Biochemist: The site on this HTH cro/C1-type domain-containing protein mixes exposed hydrophobic side chains with amides and charges. How does a minibinder cover the greasy parts without stranding the polar ones?

The target: MLTEEKYKNFLASELFLARKKSKLTQDNVADILVDKYKIRANRTTIAKYENGLQTPPLYTLQCLSNIYNCEIINFFHNINNDKNYLAYGGKHISAKKENLLKQIAEKNIPDAILDLIQNAIEQY

The starting binder: MISIEVVEELLKKLRDEFIPVKGEEFAFIVFNNKEYNIVVTLFYHEELKKYYVNVNDLDEGDKDIDAESEDLEEALEKLLEKVKSQ

Structure prediction before any mutation:
């Protein structure tokens, strides 16, 4: 189970790594937040986020995902590991259906095959 | 200014708290007094299989100083060398 404190640590490490991967300084990021997104920030704001001393507001987190060219979901730990629950808004699906959905997501399935699947569903 | 002596002491404390026996993957220490307001952080990233350590001045510093390695002691030594070269 991920507590709030452990989530803050997770987020801090992911923000730090995303910035380093982007090759941006903390000053660079703060400047972009101020200039492009009109968010009050300085270098120490970024430092506090990256060390777990402060959590960015949700809008700031979205701006950071844009700055770092990553998906915002990268900054959310999967709190619920029940894939059936997460996949369908809290509804369970069969293991067979879950496995098939994983294969479709992981493989490069040609559109022609996807069309066949869609046609079969529509005929049902 | 970040003092190497302060960083060395904080890293020793972090290493003691970070030891896997305690199961911590992320630890930090804030050191605040009349002369310093800094944070030192150590974490291990399971997917990248690396230790990361950094120090930040929370008042006036203009850069984070950080290091990384697959080996904990190497990461700590690299950080200290970077602090010395400031």
């Amino acid at each position: 189970m991920l507590t709030e404190e452990k989530y803050k640590n997770f987020l801090a490490s992911e923000l730090f790594l995303a910035r380093k991967k982007s090759k941006l300084t903390q000053d660079n990021v703060a400047d972009i937040l101020v200039d492009k997104y009109k968010i009050r920030a300085n270098r120490t704001t970024i430092a506090k986020y990256e060390n777990g001393l402060q959590t960015p507001p949700l809008y700031t987190l979205q701006c950071l995902s844009n700055i770092y060219n990553c998906e915002i979901i990268n900054f959310f730990h999967n709190i619920n590991n029940d894939k059936n629950y997460l996949a369908y808004g809290g509804k369970h699906i069969s293991a067979k259906k879950e496995n098939l959905l994983k294969q479709i997501a992981e493989k490069n399935i040609p559109d022609a095959i996807l069309d066949l699947i869609q046609n079969a569903i529509e005929q049902y | 200014m970040i003092s190497i002596e302060v960083v060395e002491e904080l890293l020793k404390k972090l290493r003691d708290e970070f030891i896997p026996v305690k199961g911590e993957e992320f630890a930090f220490i804030v050191f605040n007094n009349k002369e310093y307001n800094i944070v030192v952080t150590l974490f291990y990233h399971e997917e990248l299989k690396k230790y990361y350590v950094n120090v930040n001045d929370l008042d006036e510093g203009d850069k984070d100083i950080d290091a990384e390695s697959e080996d904990l002691e190497e990461a700590l030594e690299k950080l200290l060398e970077k602090v010395k070269s400031q």

Structural biologist: It begins with a sheet laid against the target's helices and loops. All structures and outcomes here are computed, with no experiment behind them. Each trial mutates the reference, the best binder so far.

Biochemist: Does D to Q at position 64 sacrifice predicted binding strength?

Structural biologist: No, it is about preserved, and the reference stays. This loop residue trades its salt bridge with target R19 for a hydrogen bond, and leans on target F16 instead of Q26. It also sheds a negative charge near target E50, which may offset the loss.

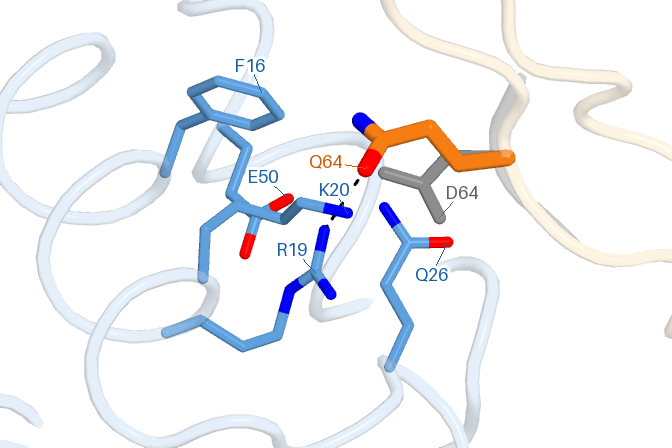
D to Q at binder position 64 near target F16, R19 and E50, with the old side chain gray, the new one orange and target residues blue. These views use one predicted model apiece and draw its polar contacts as dashes; some don't hold up in repeat predictions, and the text doesn't count them.

Biochemist: Would F to R at position 28 tighten or loosen the modelled grip?

Structural biologist: Tighten it. On the first strand, phenylalanine only rests against target L53. Arginine keeps that contact and adds hydrogen bonds to target N9 and the backbone of N51. Its greasy stem and polar tip seem to suit this mixed patch. This becomes the reference.

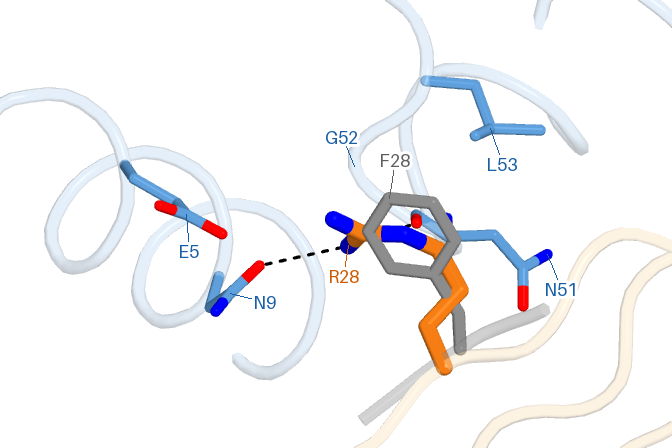
F to R at position 28, with target N9, N51 and L53.

Biochemist: Would a variant with R to Y at position 28 and F to M at position 43 outcompete the reference?

Structural biologist: No, it is predicted to lose badly. Tyrosine keeps target L53 but forfeits the arginine's hydrogen bonds. On the second strand, methionine still meets target S13 and F16, but loses the ring's contact with L17. Either loss could matter.

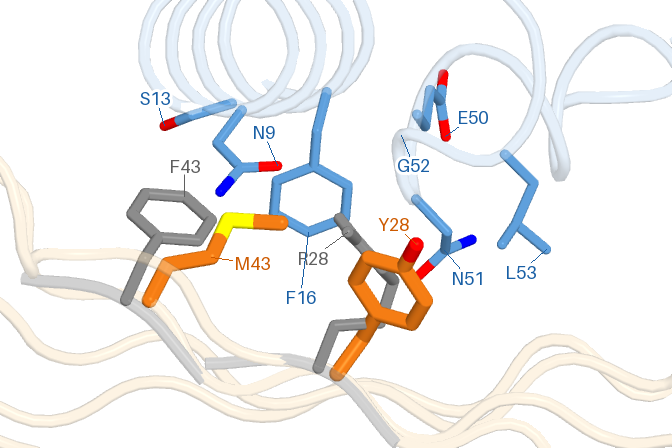
R to Y at position 28 and F to M at position 43, with target N9, S13, F16 and L53.

Biochemist: Do L to H at position 58 and D to N at position 62 sacrifice strength?

Structural biologist: Yes, a great deal in the prediction, which finds no reliable placement for the binder. In the reference loop, L58 lies against target L53, while D62 only grazes target D27 and R43. Polar histidine may be a poor partner for leucine, but the two changes cannot be separated.

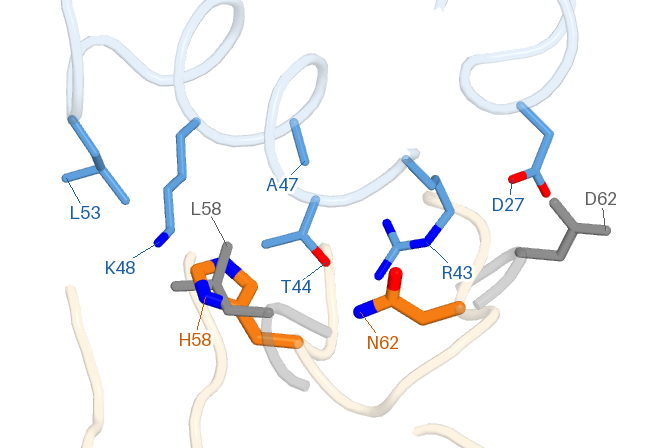
L to H at position 58 and D to N at position 62, overlaid on the earlier pose near target D27, R43 and L53.

Biochemist: Would N to Q at position 56 tighten or loosen the grip?

Structural biologist: Loosen it sharply, the model says, leaving the docking uncertain. From the third strand, N56 hydrogen-bonds to target Q26 and sits against A47. Glutamine offers the same amide one carbon farther out, so exact reach probably matters here.

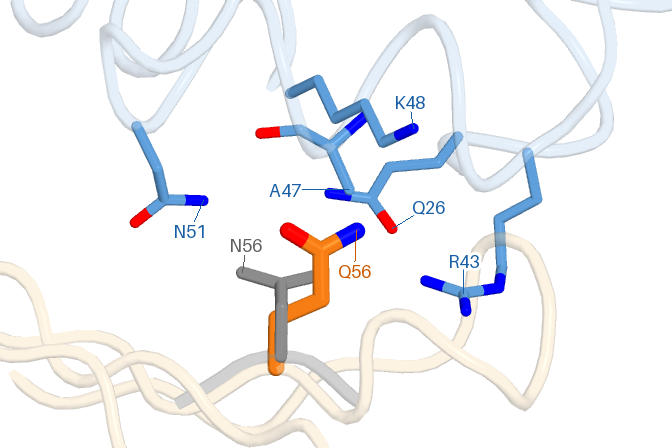
N to Q at position 56, overlaid on the earlier pose near target Q26, A47 and N51.

Biochemist: Would Y to F at position 52 with N to F at position 54 outcompete the reference?

Structural biologist: Yes, plausibly, by the prediction, and both are carried forward. On the third strand, F52 covers target F16 and L17 as tyrosine does. F54 keeps the contact with target F16 and extends to E50 and N51, while binder N56 gains a hydrogen bond to target N51. Broader coverage may explain the gain, though neither mutation is tested alone.

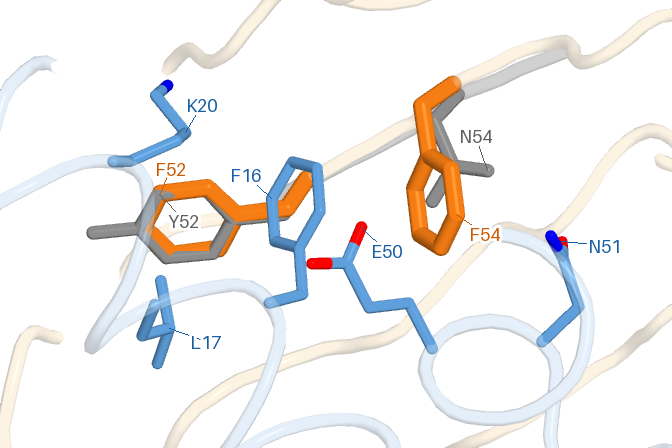
Y to F at position 52 and N to F at position 54, with target F16, L17, E50 and N51.

Biochemist: On this new reference, does D to Q at position 64 sacrifice strength?

Structural biologist: Yes, predicted strength now drops. Glutamine keeps target Q26 and adds F16, but again reduces the R19 salt bridge to a hydrogen bond. This reference shows no close approach between binder D64 and target E50, so there may be no repulsion to relieve in compensation.

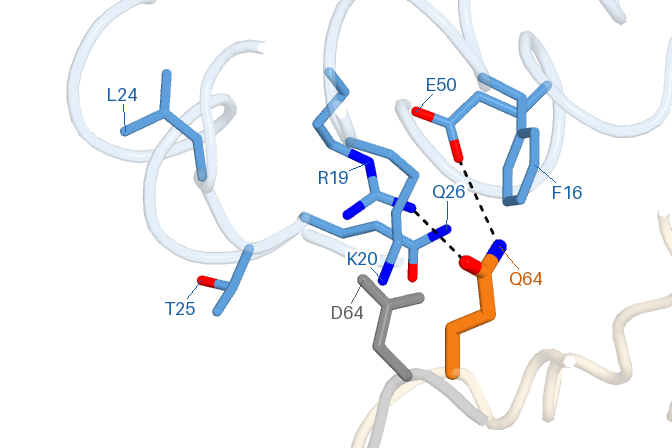
D to Q at position 64, with target F16, R19, Q26 and E50.

Biochemist: Would F to M at position 52 and E to R at position 68 tighten or loosen the grip?

Structural biologist: Loosen it greatly in the model, with no trustworthy arrangement emerging. Flexible methionine may cover target F16 and L17 less well than a flat ring. Binder E68, on the fourth strand, has no lasting target contact, but reversing its charge could also contribute.

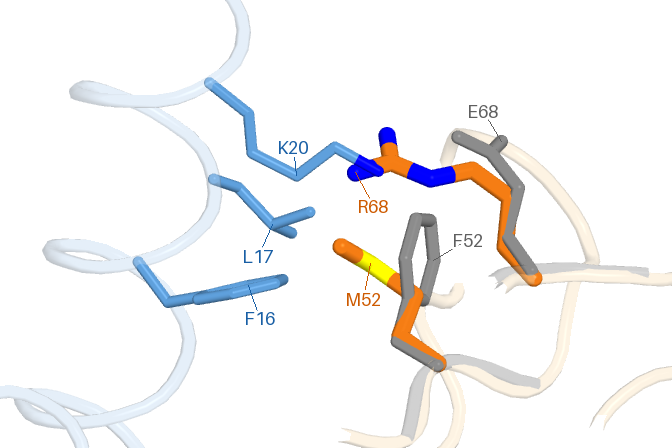
F to M at position 52 and E to R at position 68, overlaid on the earlier pose near target F16, L17 and K20.

Biochemist: Would F to N at position 54 with D to F at position 64 outcompete the reference?

Structural biologist: No, it would be expected to lose. N54 retains only target F16, and binder N56 loses its bond to target N51. F64 touches target F16 and Q26 but cannot pair with R19. A new backbone bond from binder D59 to target R43 apparently does not compensate.

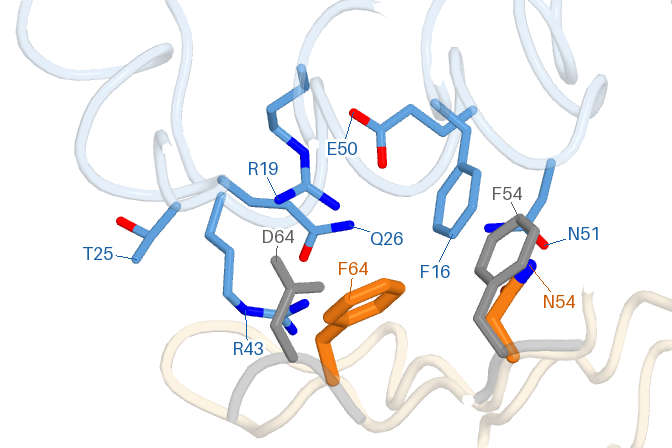
F to N at position 54 and D to F at position 64, with target F16, R19, Q26 and N51.

Biochemist: Does D to A at position 62 sacrifice strength?

Structural biologist: No, computed strength is essentially preserved, and the reference stands. Either residue just brushes target R43 from the loop, so the carboxylate seems to contribute little.

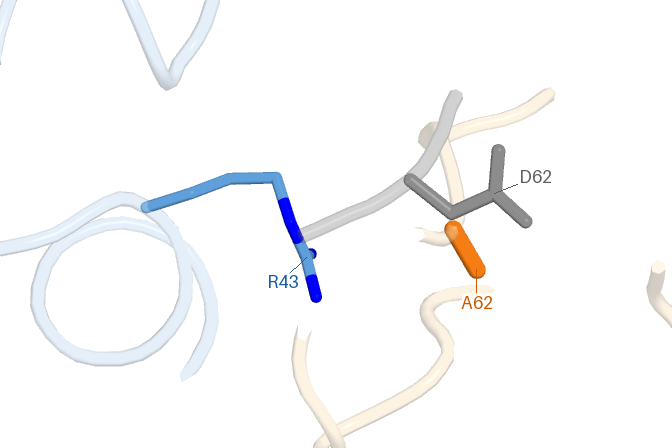
D to A at position 62, with target R43.

Biochemist: Would F to S at both positions 52 and 54 tighten or loosen the grip?

Structural biologist: The predicted grip loosens drastically, and the binder's placement becomes doubtful. The two rings cover target F16 and reach L17, E50 and N51 between them. Small, polar serines presumably leave that surface bare.

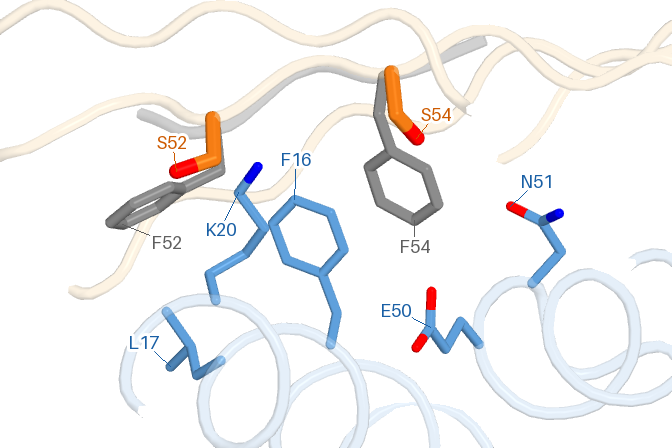
F to S at positions 52 and 54, with target F16, L17, E50 and N51.

Biochemist: Would F to Q at position 52 with D to Q at position 66 outcompete the reference?

Structural biologist: No, it is predicted to fall far behind, without a dependable binding mode. One mutation replaces the ring over target F16 and L17 with an amide. The other removes the fourth-strand aspartate that touches target F16 and forms a salt bridge with K20. Both are plausible costs.

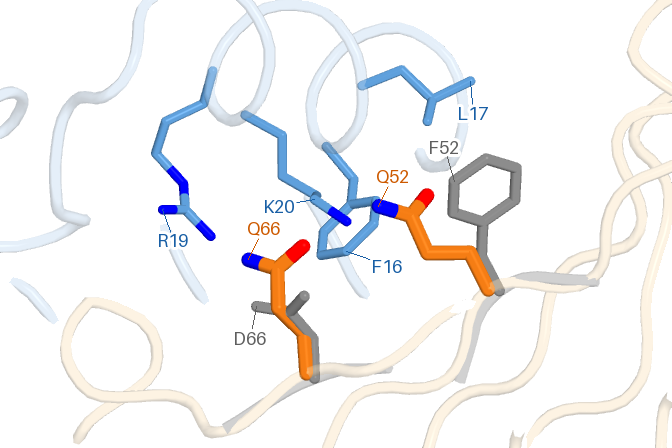
F to Q at position 52 and D to Q at position 66, overlaid on the earlier pose near target F16, L17 and K20.

Biochemist: Do T to A at position 41 and N to S at position 56 sacrifice strength?

Structural biologist: Yes, heavily, as modelled. Alanine lacks the hydroxyl that second-strand T41 offers target N51. Serine seems too short to keep N56's hydrogen bonds to target Q26 and N51, and hardly reaches A47. Binder F26 picks up contacts with target S13 and N51, apparently a poor substitute.

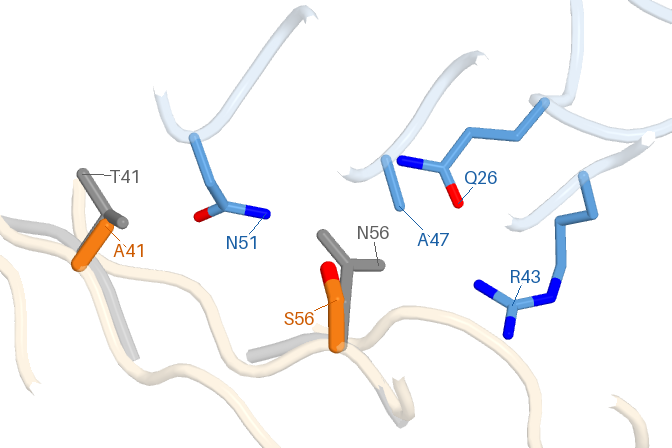
T to A at position 41 and N to S at position 56, with target Q26, A47 and N51.

Biochemist: Would F to R at position 52 and F to Y at position 54 tighten or loosen the grip?

Structural biologist: Loosen it severely, by the calculation, which yields no convincing complex. Arginine would bring charge to hydrophobic target F16 and L17, near positive K20. Tyrosine keeps the ring but needs room for a hydroxyl around target E50 and N51. Which matters more is unresolved.

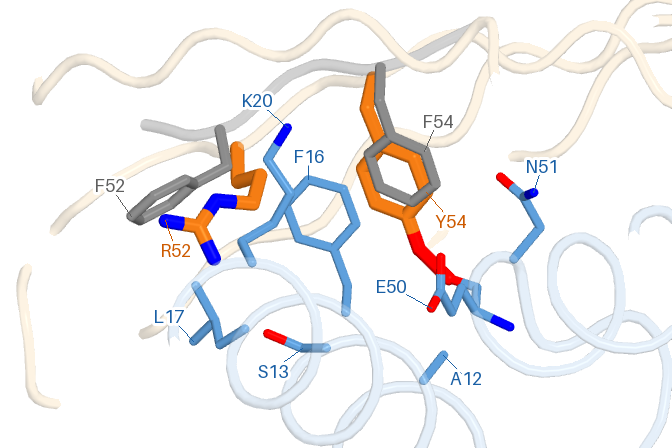
F to R at position 52 and F to Y at position 54, with target F16, L17, K20, E50 and N51.

Biochemist: Would R to F at position 28 with F to Q at position 43 outcompete the reference?

Structural biologist: No, the prediction has it losing by a wide margin. F28 shifts onto target N9, A12, S13 and N51, giving up L53 and the backbone bond to N51. Q43 keeps target S13 but loses F16 and L17. Binder H45 also loses its hydrogen bond to target E14, and binder V30 leaves target L53, suggesting a wider rearrangement.

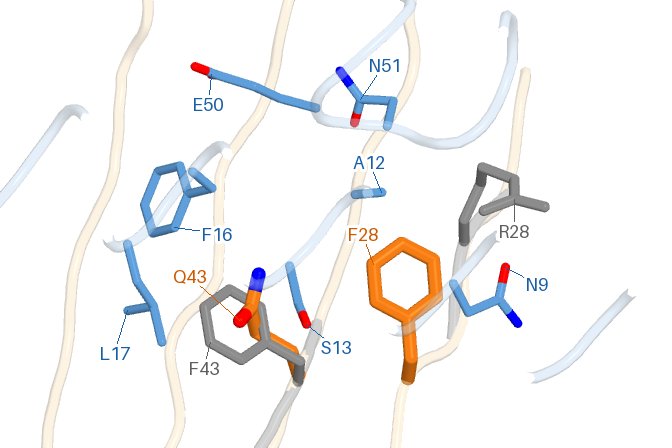
R to F at position 28 and F to Q at position 43, with the old binder overlaid on the new pose near target N9, S13, F16 and N51.

Biochemist: Do V to T at position 30 and K to E at position 63 sacrifice strength?

Structural biologist: No, predicted strength improves, making this the reference. On the first strand, threonine loses most of valine's contact with target L53. In the loop, where lysine has no stable partner, glutamate nestles against target T25, Q26 and R43 and hydrogen-bonds to the backbone of Q26 and D27, despite D27's like charge. Binder D62 also gains a backbone bond to target R43. The loop looks the likelier source, but the mutations come only as a pair.

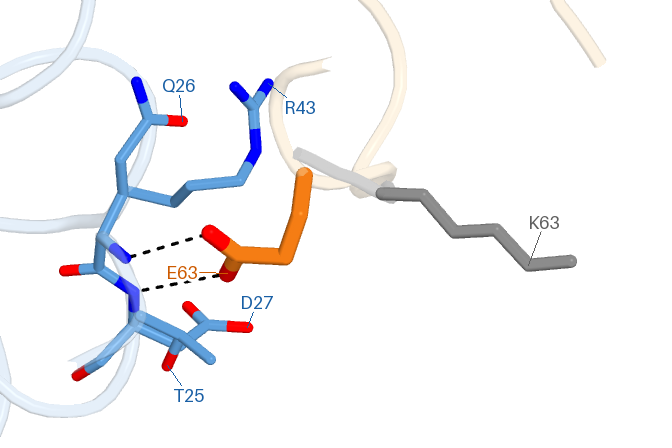
K to E at position 63, with target T25, Q26, D27 and R43.

Biochemist: Would D to A at position 62 now tighten or loosen the grip?

Structural biologist: Neither, likely, in the model, so the reference keeps its aspartate. The hydrogen bond to target R43 uses the binder's backbone, which alanine supplies equally well.

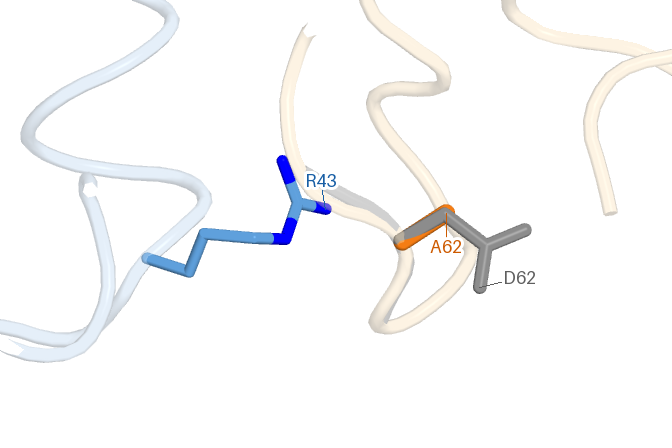
D to A at position 62, with target R43.

Biochemist: Would V to S at position 39 outcompete the reference?

Structural biologist: No, it is predicted to lose. Second-strand valine fits against target N51 and L53, whereas serine hydrogen-bonds to N51 and abandons L53. Binder L58 moves onto that leucine, backbone bonds from binder L58 and E60 to target T44 and R43 disappear, and binder D64 nears like-charged target E50. The new bond seems not to repay the disturbance.

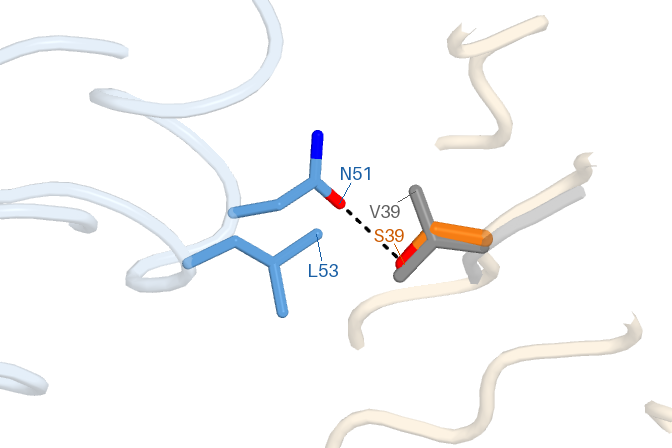
V to S at position 39, with target N51 and L53.

Biochemist: Which design comes out best overall?

Structural biologist: The current reference, carrying R28, T30, F52, F54 and E63. It is predicted to bind far better than the start, with a confidently modelled interface.

Its sequence: MISIEVVEELLKKLRDEFIPVKGEEFARITFNNKEYNIVVTLFYHEELKKYFVFVNDLDEGDEDIDAESEDLEEALEKLLEKVKSQ

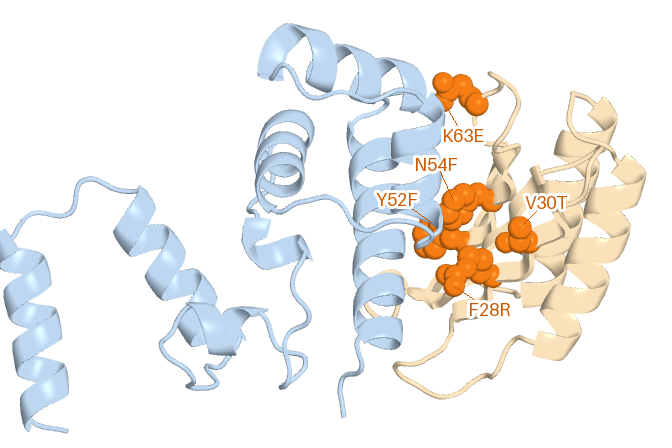
The final complex, with the target pale blue, the binder pale orange and side chains that differ from the start as orange spheres.

Biochemist: So what does this target want from a binder?

Structural biologist: The predictions favor phenylalanines at binder positions 43, 52 and 54 over the patch around target F16 and L17, and valine at 39 against target L53. Around target N51 they favor well-placed polar groups: arginine at 28, threonine at 41 and asparagine at 56. At the rim, the favored design uses aspartates at 64 and 66 for target R19 and K20, glutamate at 63 for the backbone of target Q26 and D27, and its own loop backbone for target R43 and T44. Position 62 tolerates alanine.

They disfavor lengthening N56, putting serine at 39 and, with F52 and F54 in place, neutralizing D64. Replacing the central rings with small, flexible or charged side chains also looks best avoided, though that evidence comes entirely from paired mutations.